The target is 2-haloalkanoic acid dehalogenase from Paenibacillus, possibly a single domain of it: MLIDQAKEVVTVLRKKYKTGLITNGKTNIQYGKIDQIGMRNDFDIIIVSEEAGVKKPDPSIFEMACTALDVRSEECIYIGDHPMNDIEGAFRAGMETIWMQANQPWQDGLTAKPLHTIDQLSKLKELL

The starting binder is a nanobody, numbered sequentially along its chain: EVQLVESGGGLVQAGGSLRLSCVASGIAISDDFMAWYRQPPGNERDWVATIFSKYINYADSVKGRFTVSRDNAKNTLYLQMNSLEPEDTATYYCWDQRNDIWGQGTLVTVSS

Predicted starting complex, target first:
């Protein structure tokens, strides 16, 4: 169900935005998951931490994505569910953020201030 | 036609060095996200090194021994491999992410 929302949302947002995916993990595992849900071609760039040689929340993985898309970090909105790896990491790299509230509780001591907090990916179609 | 061709592999004794080349044709590789992978005999393909714009990163197992570089004038990606160990024995492949293409591979055998 969540996977179906992701493909629909990315398809709609791609009409208006450049799209990217940043994921921590092993190359073969992460591309396998992306292929399984049929989204390999739905992103302008995919960065898997193993083949990138750095991982979230290190700012350089977010900077690599911006370089690949030929945009500045200030022009980007990062959507993720992990408060530290996704939201704090992207915020520290200079991006705006939207926190997808799932099973990951917000962690104490984080400095990020998401533009929105959502509980369903489909809400992105309304906000963006 | 878009093609990547690796060369420079061979038999080398432990402690030795080799320089692999990956020549691209049909595309310019100057700023592409490119990587070296290796496949040891009977094992899966493992990531070795990546070059993309100013970003250069290495797997822990090769850090300090291997150097990736790119020569834009020759449209060629290189992997300099120093202090080779028997565990480095593998077929080495180059990969261009933008076009999702692989070379045919070049075999490196490191003898003890």
């Amino acid at each position: 169900m969540l996977i179906d929302q992701a493909k629909e949302v990315v398809t709609v947002l791609r009409k208006k935005y450049k799209t990217g995916l940043i994921t921590n993990g092993k190359t073969n595992i992460q591309y396998g998951k992306i292929d399984q849900i049929g989204m390999r071609n739905d992103f302008d760039i995919i960065i898997v931490s193993e083949e990138a040689g750095v991982k979230k929340p290190d700012p350089s993985i977010f900077e690599m994505a911006c370089t690949a898309l030929d945009v500045r970090s200030e022009e980007c909105i990062y959507i993720g569910d992990h408060p530290m790896n996704d939201i704090e990491g992207a915020f520290r790299a200079g991006m705006e953020t939207i926190w997808m509230q799932a099973n990951q509780p917000w962690q104490d001591g984080l400095t990020a201030k998401p533009l929105h907090t959502i509980d369903q990916l489909s809400k992105l179609k309304e906000l963006l | 036609e878009v093609q990547l061709v690796e060369s420079g592999g061979g038999l080398v004794q432990a402690g030795g060095s080799l320089r692999l080349s990956c020549v691209a044709s049909g595309i310019a590789i100057s700023d592409d996200f490119m990587a070296w992978y290796r496949q040891p005999p009977g094992n899966e393909r493992d990531w070795v090194a990546t070059i993309f714009s100013k970003y250069i990163n290495y797997a822990d197992s090769v850090k300090g021994r291997f150097t990736v570089s790119r020569d834009n004038a020759k449209n060629t990606l290189y992997l300099q491999m120093n202090s080779l160990e028997p565990e480095d024995t593998a077929t080495y492949y180059c990969w261009d992410q933008r076009n999702d293409i692989w070379g045919q591979g070049t075999l490196v055998t490191v003898s003890s």

All structures and binding outcomes here are computed rather than measured.

## Round 1: position 55

The nanobody receives phenylalanine in place of Tyr55, in CDR2. The tyrosine's contacts are unknown, since the starting design cannot be placed reliably on the target.

Predicted binding is improved, and this becomes the best design so far. Phe55 rests against the target's helical residues Glu63, Met64 and Thr67. Losing the hydroxyl probably lets the ring settle there without burying a polar group.

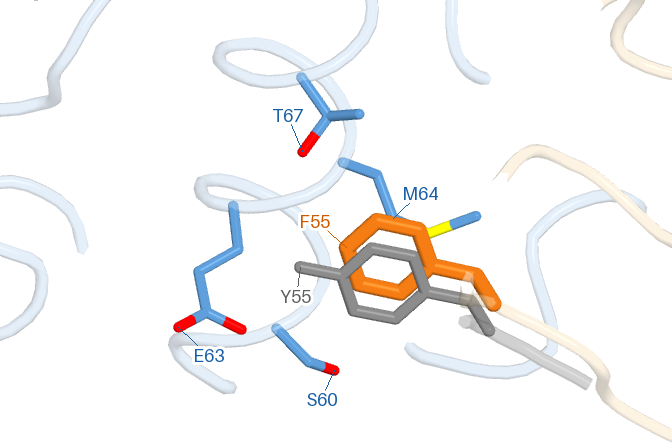
Phenylalanine (orange) in place of Tyr55 (gray), with the target's Ser60, Glu63, Met64 and Thr67 (blue). In every panel, a dashed line is a polar contact in that particular model; the description keeps to bonds found in a majority of the models.

## Round 2: position 98

In CDR3, glutamine goes in place of Arg98, which has no lasting contact with the target.

The swap is predicted to boost binding and is kept. Gln98 finds no steady partner either, and the binder's Tyr37 and Asn57 lose some packing. The contacts do not explain the gain.

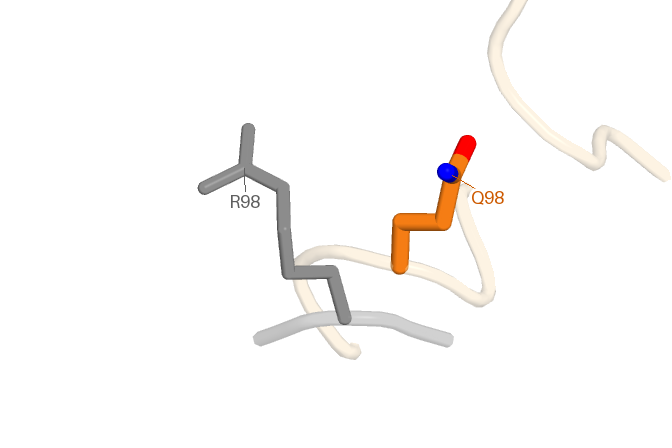
Glutamine in place of Arg98, with no target residue near enough to draw.

## Round 3: positions 33 and 52

Two swaps come together: tyrosine in place of Phe33 (CDR1) and leucine in place of Phe52 (CDR2). Phe33 touches the target's Glu51, Ala52 and Met64, while Phe52 touches its Met64, Thr67 and Ala68.

The pair scores above the best design so far, and both are carried forward. Leu52 keeps the same partners. Tyr33 lies against the target's Ile45 and Glu51 and hydrogen-bonds to Glu51, as the binder's Tyr37 now does too. Hydroxyls suit a carboxylate, but neither swap can be credited alone.

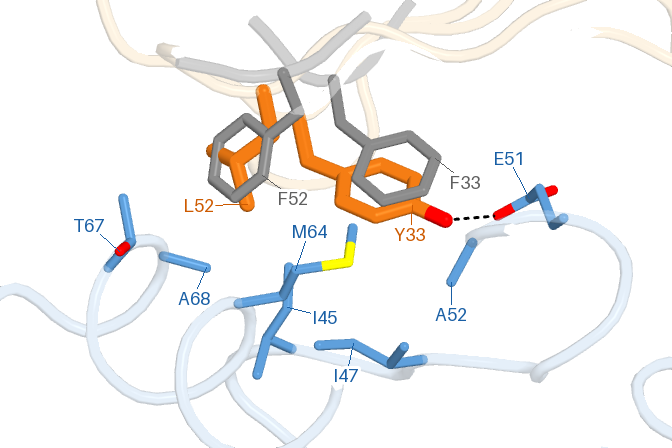
Tyrosine in place of Phe33 and leucine in place of Phe52, with target residues including Ile45, Glu51, Met64 and Thr67.

## Round 4: position 97

Next comes asparagine in place of Gln97, a CDR3 residue that leans on the target's Ile45 and hydrogen-bonds to the backbone of its Ile46.

Predicted binding is sharply reduced, so Gln97 stays. Asn97 keeps the backbone bond and adds bonds to the target's Tyr31 and Glu51, but leaves Ile45. The shorter side chain probably cannot both bond to this strand and cover its nonpolar surface.

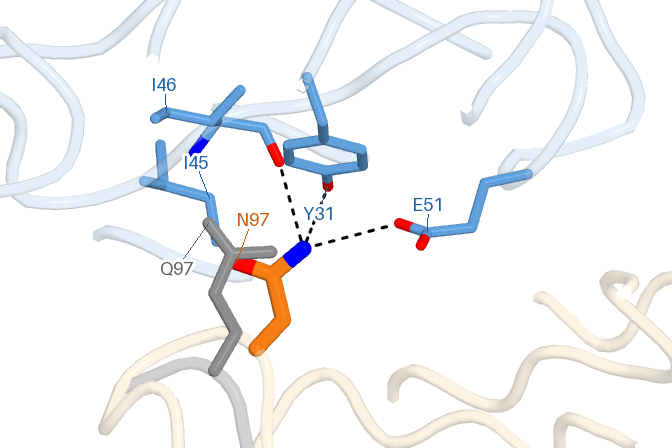
Asparagine in place of Gln97, with the target's Tyr31, Ile45, Ile46 and Glu51.

## Round 5: positions 32 and 55

This round puts asparagine in place of Asp32, a CDR1 residue without steady target contacts, and tyrosine in place of Phe55, which now meets the target's Glu63 and Met64.

The design scores far below the best so far and is dropped. Asn32 gains no partner, and Tyr55 retains only Met64. Round 1 makes the hydroxyl a suspect, though Asn32 may contribute.

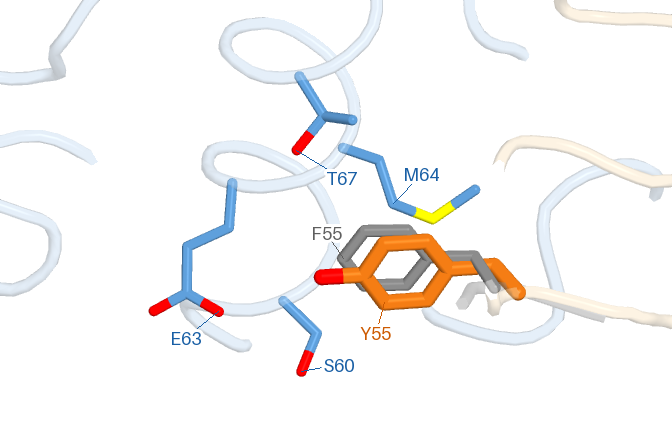
Tyrosine in place of Phe55, with the target's Ser60, Glu63, Met64 and Thr67.

## Round 6: position 95

Phenylalanine goes in place of Trp95, a CDR3 residue that only grazes the target's Tyr31, Arg40 and Glu51.

This is predicted to diminish binding, and tryptophan is retained. Phe95 presses against Glu51, but the binder's Gln97 loses the target's Ile45. The larger ring may help hold its neighbors in position.

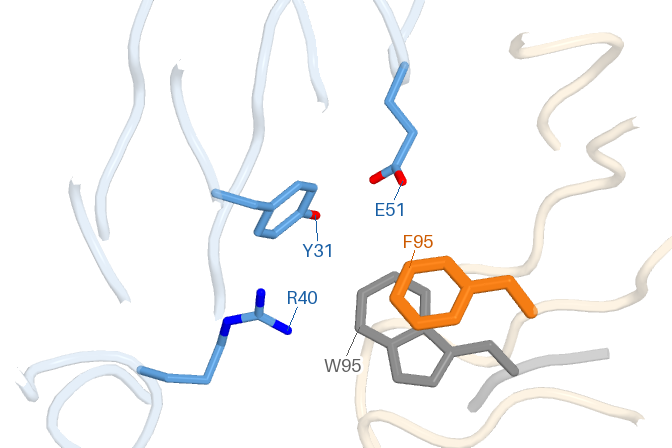
Phenylalanine in place of Trp95, with the target's Tyr31, Arg40 and Glu51.

## Round 7: position 55

The swap is leucine in place of Phe55, the ring lying against the target's Glu63 and Met64.

Predicted binding is greatly reduced, and leucine is rejected. The complex can no longer be modelled reliably. Nonpolar character alone seems insufficient, perhaps because this helix calls for a broad, flat partner.

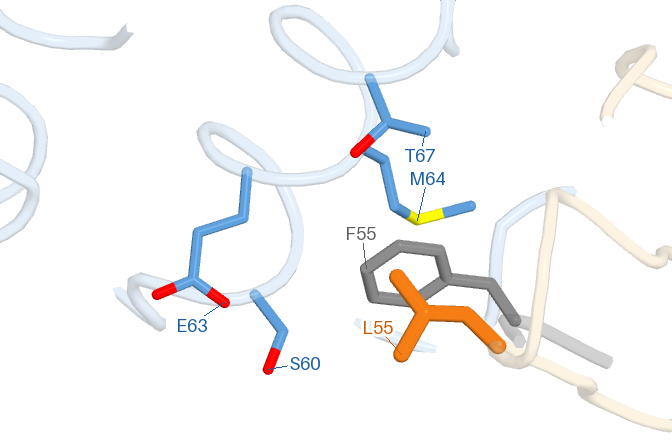
Leucine in place of Phe55, with the target's Ser60, Glu63, Met64 and Thr67.

## Round 8: position 50

In CDR2, asparagine goes in place of Thr50, which hydrogen-bonds to the backbone of the target's Glu51.

The variant scores far below the best design so far and is set aside. No dependable binding arrangement emerges. Asparagine can also form hydrogen bonds, so threonine's compact shape and the placement of its hydroxyl probably matter.

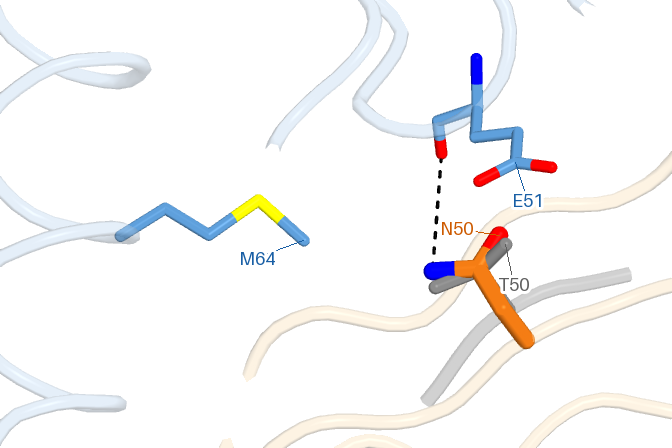
Asparagine in place of Thr50, with the target's Glu51 and Met64.

## Round 9: position 98

Here lysine goes in place of Gln98, which by now brushes the target's Ile45 and Ala68.

Predicted binding is reduced, so glutamine remains. Lys98 has no steady partner, and the binder's Gln97 slips off Ile45. Both arginine and lysine trail glutamine, suggesting that positive charge is unwelcome near these nonpolar residues.

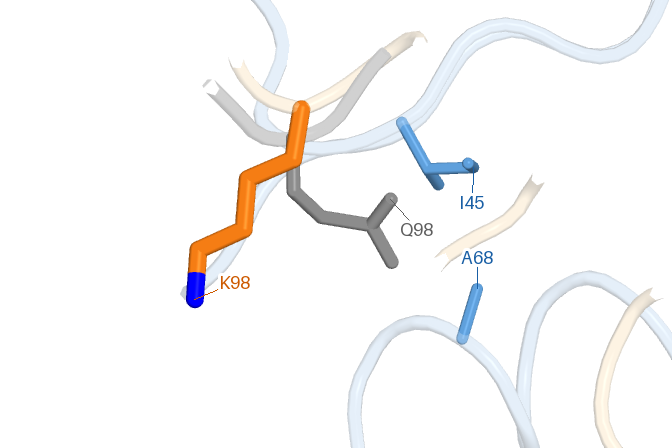
Lysine in place of Gln98, with the target's Ile45 and Ala68.

## Round 10: positions 33 and 52

The binder takes leucine in place of Tyr33 and tyrosine in place of Leu52. Tyr33 touches the target's Ile45 and bonds to its Glu51, while Leu52 covers its Met64, Thr67 and Ala68.

Together they are predicted to diminish binding greatly, and neither is kept. Leu33 makes only glancing contact, Tyr52 misses Thr67, and both tyrosine bonds to Glu51 disappear. A new salt bridge from the binder's Asp100 to the target's Arg40 apparently cannot compensate. Either swap could be responsible.

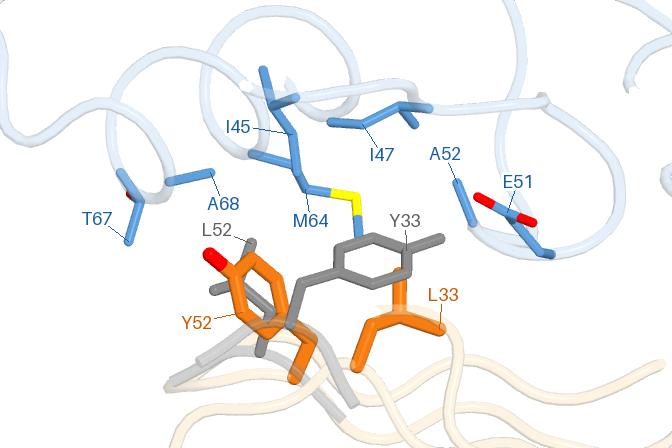
Leucine in place of Tyr33 and tyrosine in place of Leu52, with target residues including Ile45, Glu51, Met64 and Thr67.

## Round 11: position 55

Asparagine goes in place of Phe55, the binder's contact with the target's Glu63 and Met64.

Predicted binding is heavily reduced, and Phe55 stays. The nanobody's placement becomes uncertain. A small polar amide is probably poor cover for methionine.

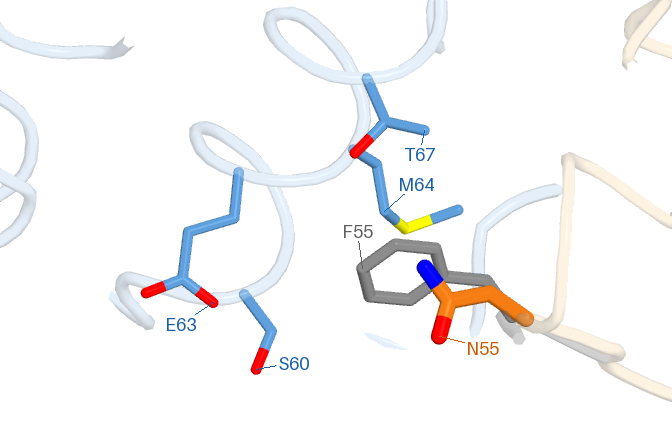
Asparagine in place of Phe55, with the target's Ser60, Glu63, Met64 and Thr67.

## Round 12: position 97

This round tries phenylalanine in place of Gln97, which touches the target's Ile45 and bonds to its Ile46 backbone.

It scores far below the best design so far and is discarded. Phe97 spreads over the target's Asp44, Ile45 and Ile46, but its ring cannot make the hydrogen bond. Taken with round 4, this suggests the site needs both reach and a polar tip.

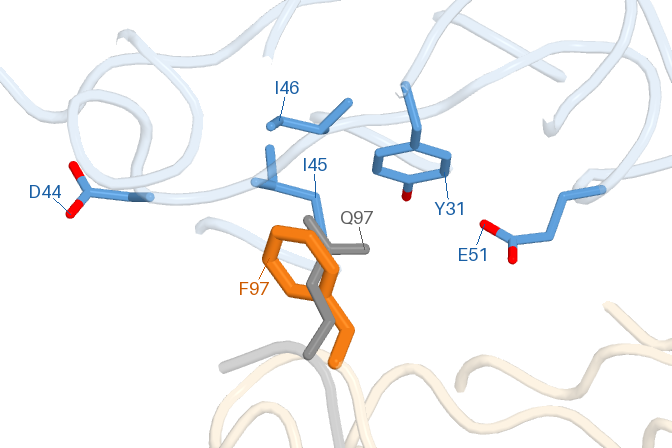
Phenylalanine in place of Gln97, with target residues including Asp44, Ile45 and Ile46.

## Round 13: position 55

Now lysine goes in place of Phe55, whose partners are the target's Glu63 and Met64.

The swap is predicted to diminish binding severely and is not adopted. No trustworthy complex results. Lysine could in principle pair with Glu63, but a flexible, charged chain seems no substitute for the ring.

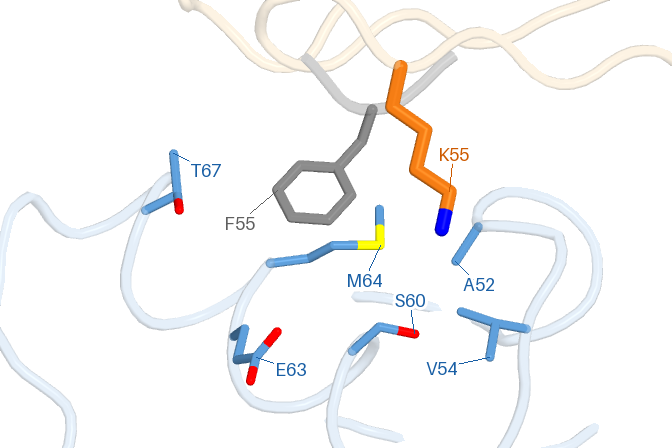
Lysine in place of Phe55, with target residues including Glu63, Met64 and Thr67.

## Round 14: positions 52 and 98

The swaps are phenylalanine in place of Leu52, which contacts the target's Met64, Thr67 and Ala68, and leucine in place of Gln98, which skims its Ile45 and Ala68.

Predicted binding is much reduced, and both are dropped. There is no reliable model to inspect. Earlier designs accommodate Phe52, so the cause may be Leu98 or the ring's changed surroundings.

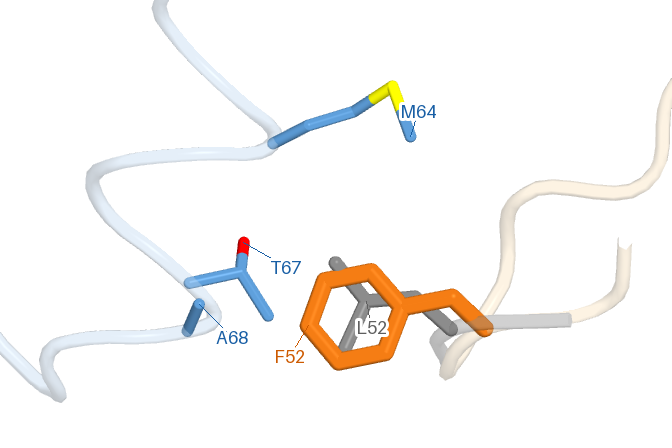
Phenylalanine in place of Leu52, with the target's Met64, Thr67 and Ala68.

## Round 15: position 53

Alanine goes in place of Ser53, a CDR2 residue in faint contact with the target's Thr67.

Predicted binding is essentially unchanged, and serine stays. Ala53 makes the same light contact, so the hydroxyl appears to contribute little.

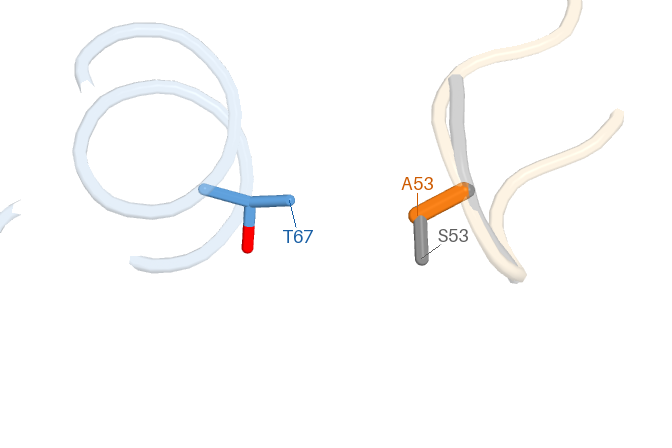
Alanine in place of Ser53, with the target's Thr67.

## Round 16: position 50

The binder receives leucine in place of Thr50, its hydrogen-bond partner for the target's Glu51 backbone.

This scores far below the best design so far, so threonine remains. Leu50 loses the bond and only grazes the target's Glu51, Ala52 and Met64. As with asparagine, the likely problem is a larger side chain lacking the well-placed hydroxyl.

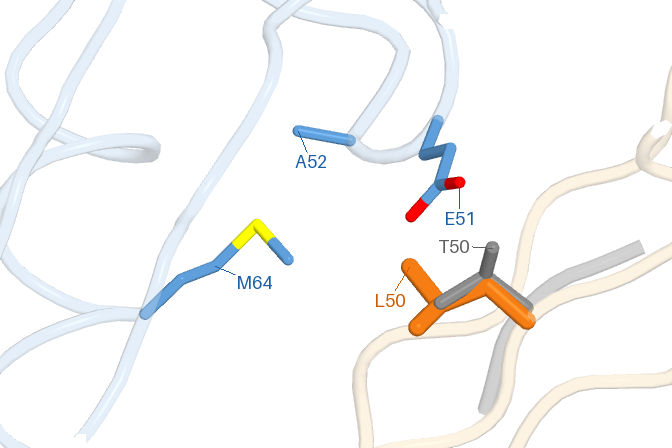
Leucine in place of Thr50, with the target's Glu51, Ala52 and Met64.

## Round 17: positions 52 and 55

Methionine goes in place of Leu52 and leucine in place of Phe55. Between them, the old residues cover the target's Glu63, Met64, Thr67 and Ala68.

Predicted binding is strongly reduced, and the pair is rejected. The binder cannot be positioned with confidence. Leu55 alone has this effect in round 7, so little can be concluded about methionine.

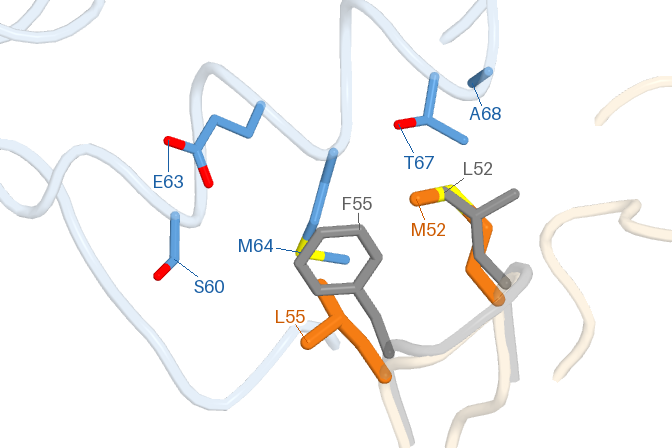
Methionine in place of Leu52 and leucine in place of Phe55, with target residues including Glu63, Met64, Thr67 and Ala68.

## Round 18: position 57

In CDR2, alanine goes in place of Asn57, which bonds to the backbone of the target's Glu50 and rests against its Ala52 and Gly53.

The swap is predicted to boost binding and is kept. Ala57 only lightly touches the target's Glu51, Ala52 and Gly53. The contacts do not explain the gain, though asparagine's bond may not repay the cost of shedding water.

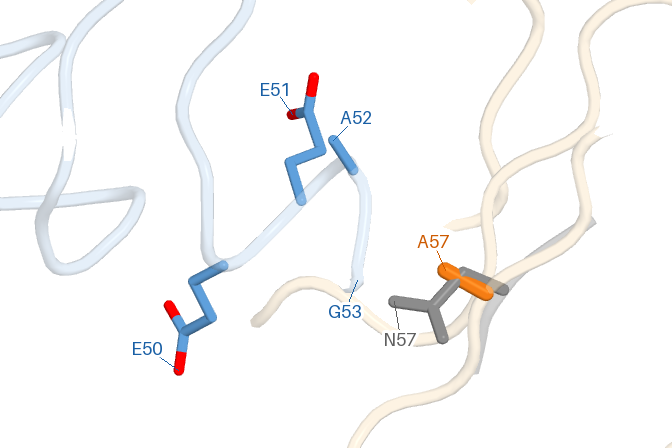
Alanine in place of Asn57, with the target's Glu50, Glu51, Ala52 and Gly53.

## What the target wants

The best design overall carries Tyr33, Leu52, Phe55, Ala57 and Gln98. It has a confidently modelled interface and scores far above the start: EVQLVESGGGLVQAGGSLRLSCVASGIAISDDYMAWYRQPPGNERDWVATILSKFIAYADSVKGRFTVSRDNAKNTLYLQMNSLEPEDTATYYCWDQQNDIWGQGTLVTVSS

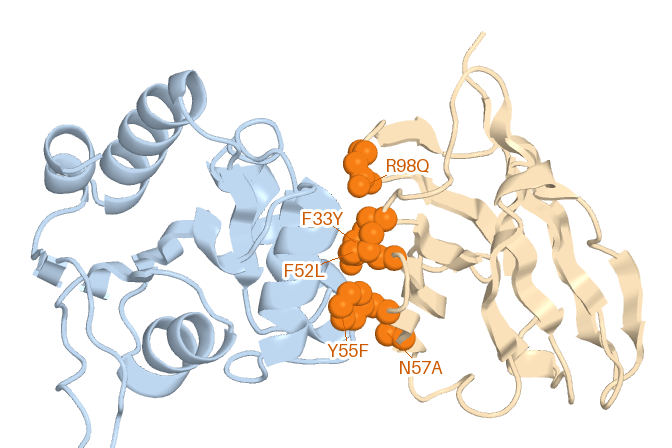
The final complex, with the target pale blue, the binder pale orange and side chains that differ from the start as orange spheres.

The predictions favor nonpolar cover for the target's helix from Glu63 to Ala68, supplied by the binder's Leu52 and especially Phe55. The binder's Lys54 adds a salt bridge to Glu63.

Around the target's Glu51, they favor hydroxyls: the binder's Tyr33 and Tyr37 bond to that residue, and Thr50 bonds to its backbone. The framework residue Trp47 rests alongside. At the target's Ile45 and Ile46 strand, the binder's Gln97 offers both packing and a backbone hydrogen bond.

At the binder's margins, the predictions prefer tryptophan at 95, alanine at 57 and neutral glutamine at 98, while 53 accepts serine or alanine. They argue against giving up the ring at 55, enlarging Thr50, shortening Gln97 or removing its amide, and placing positive charge at 98.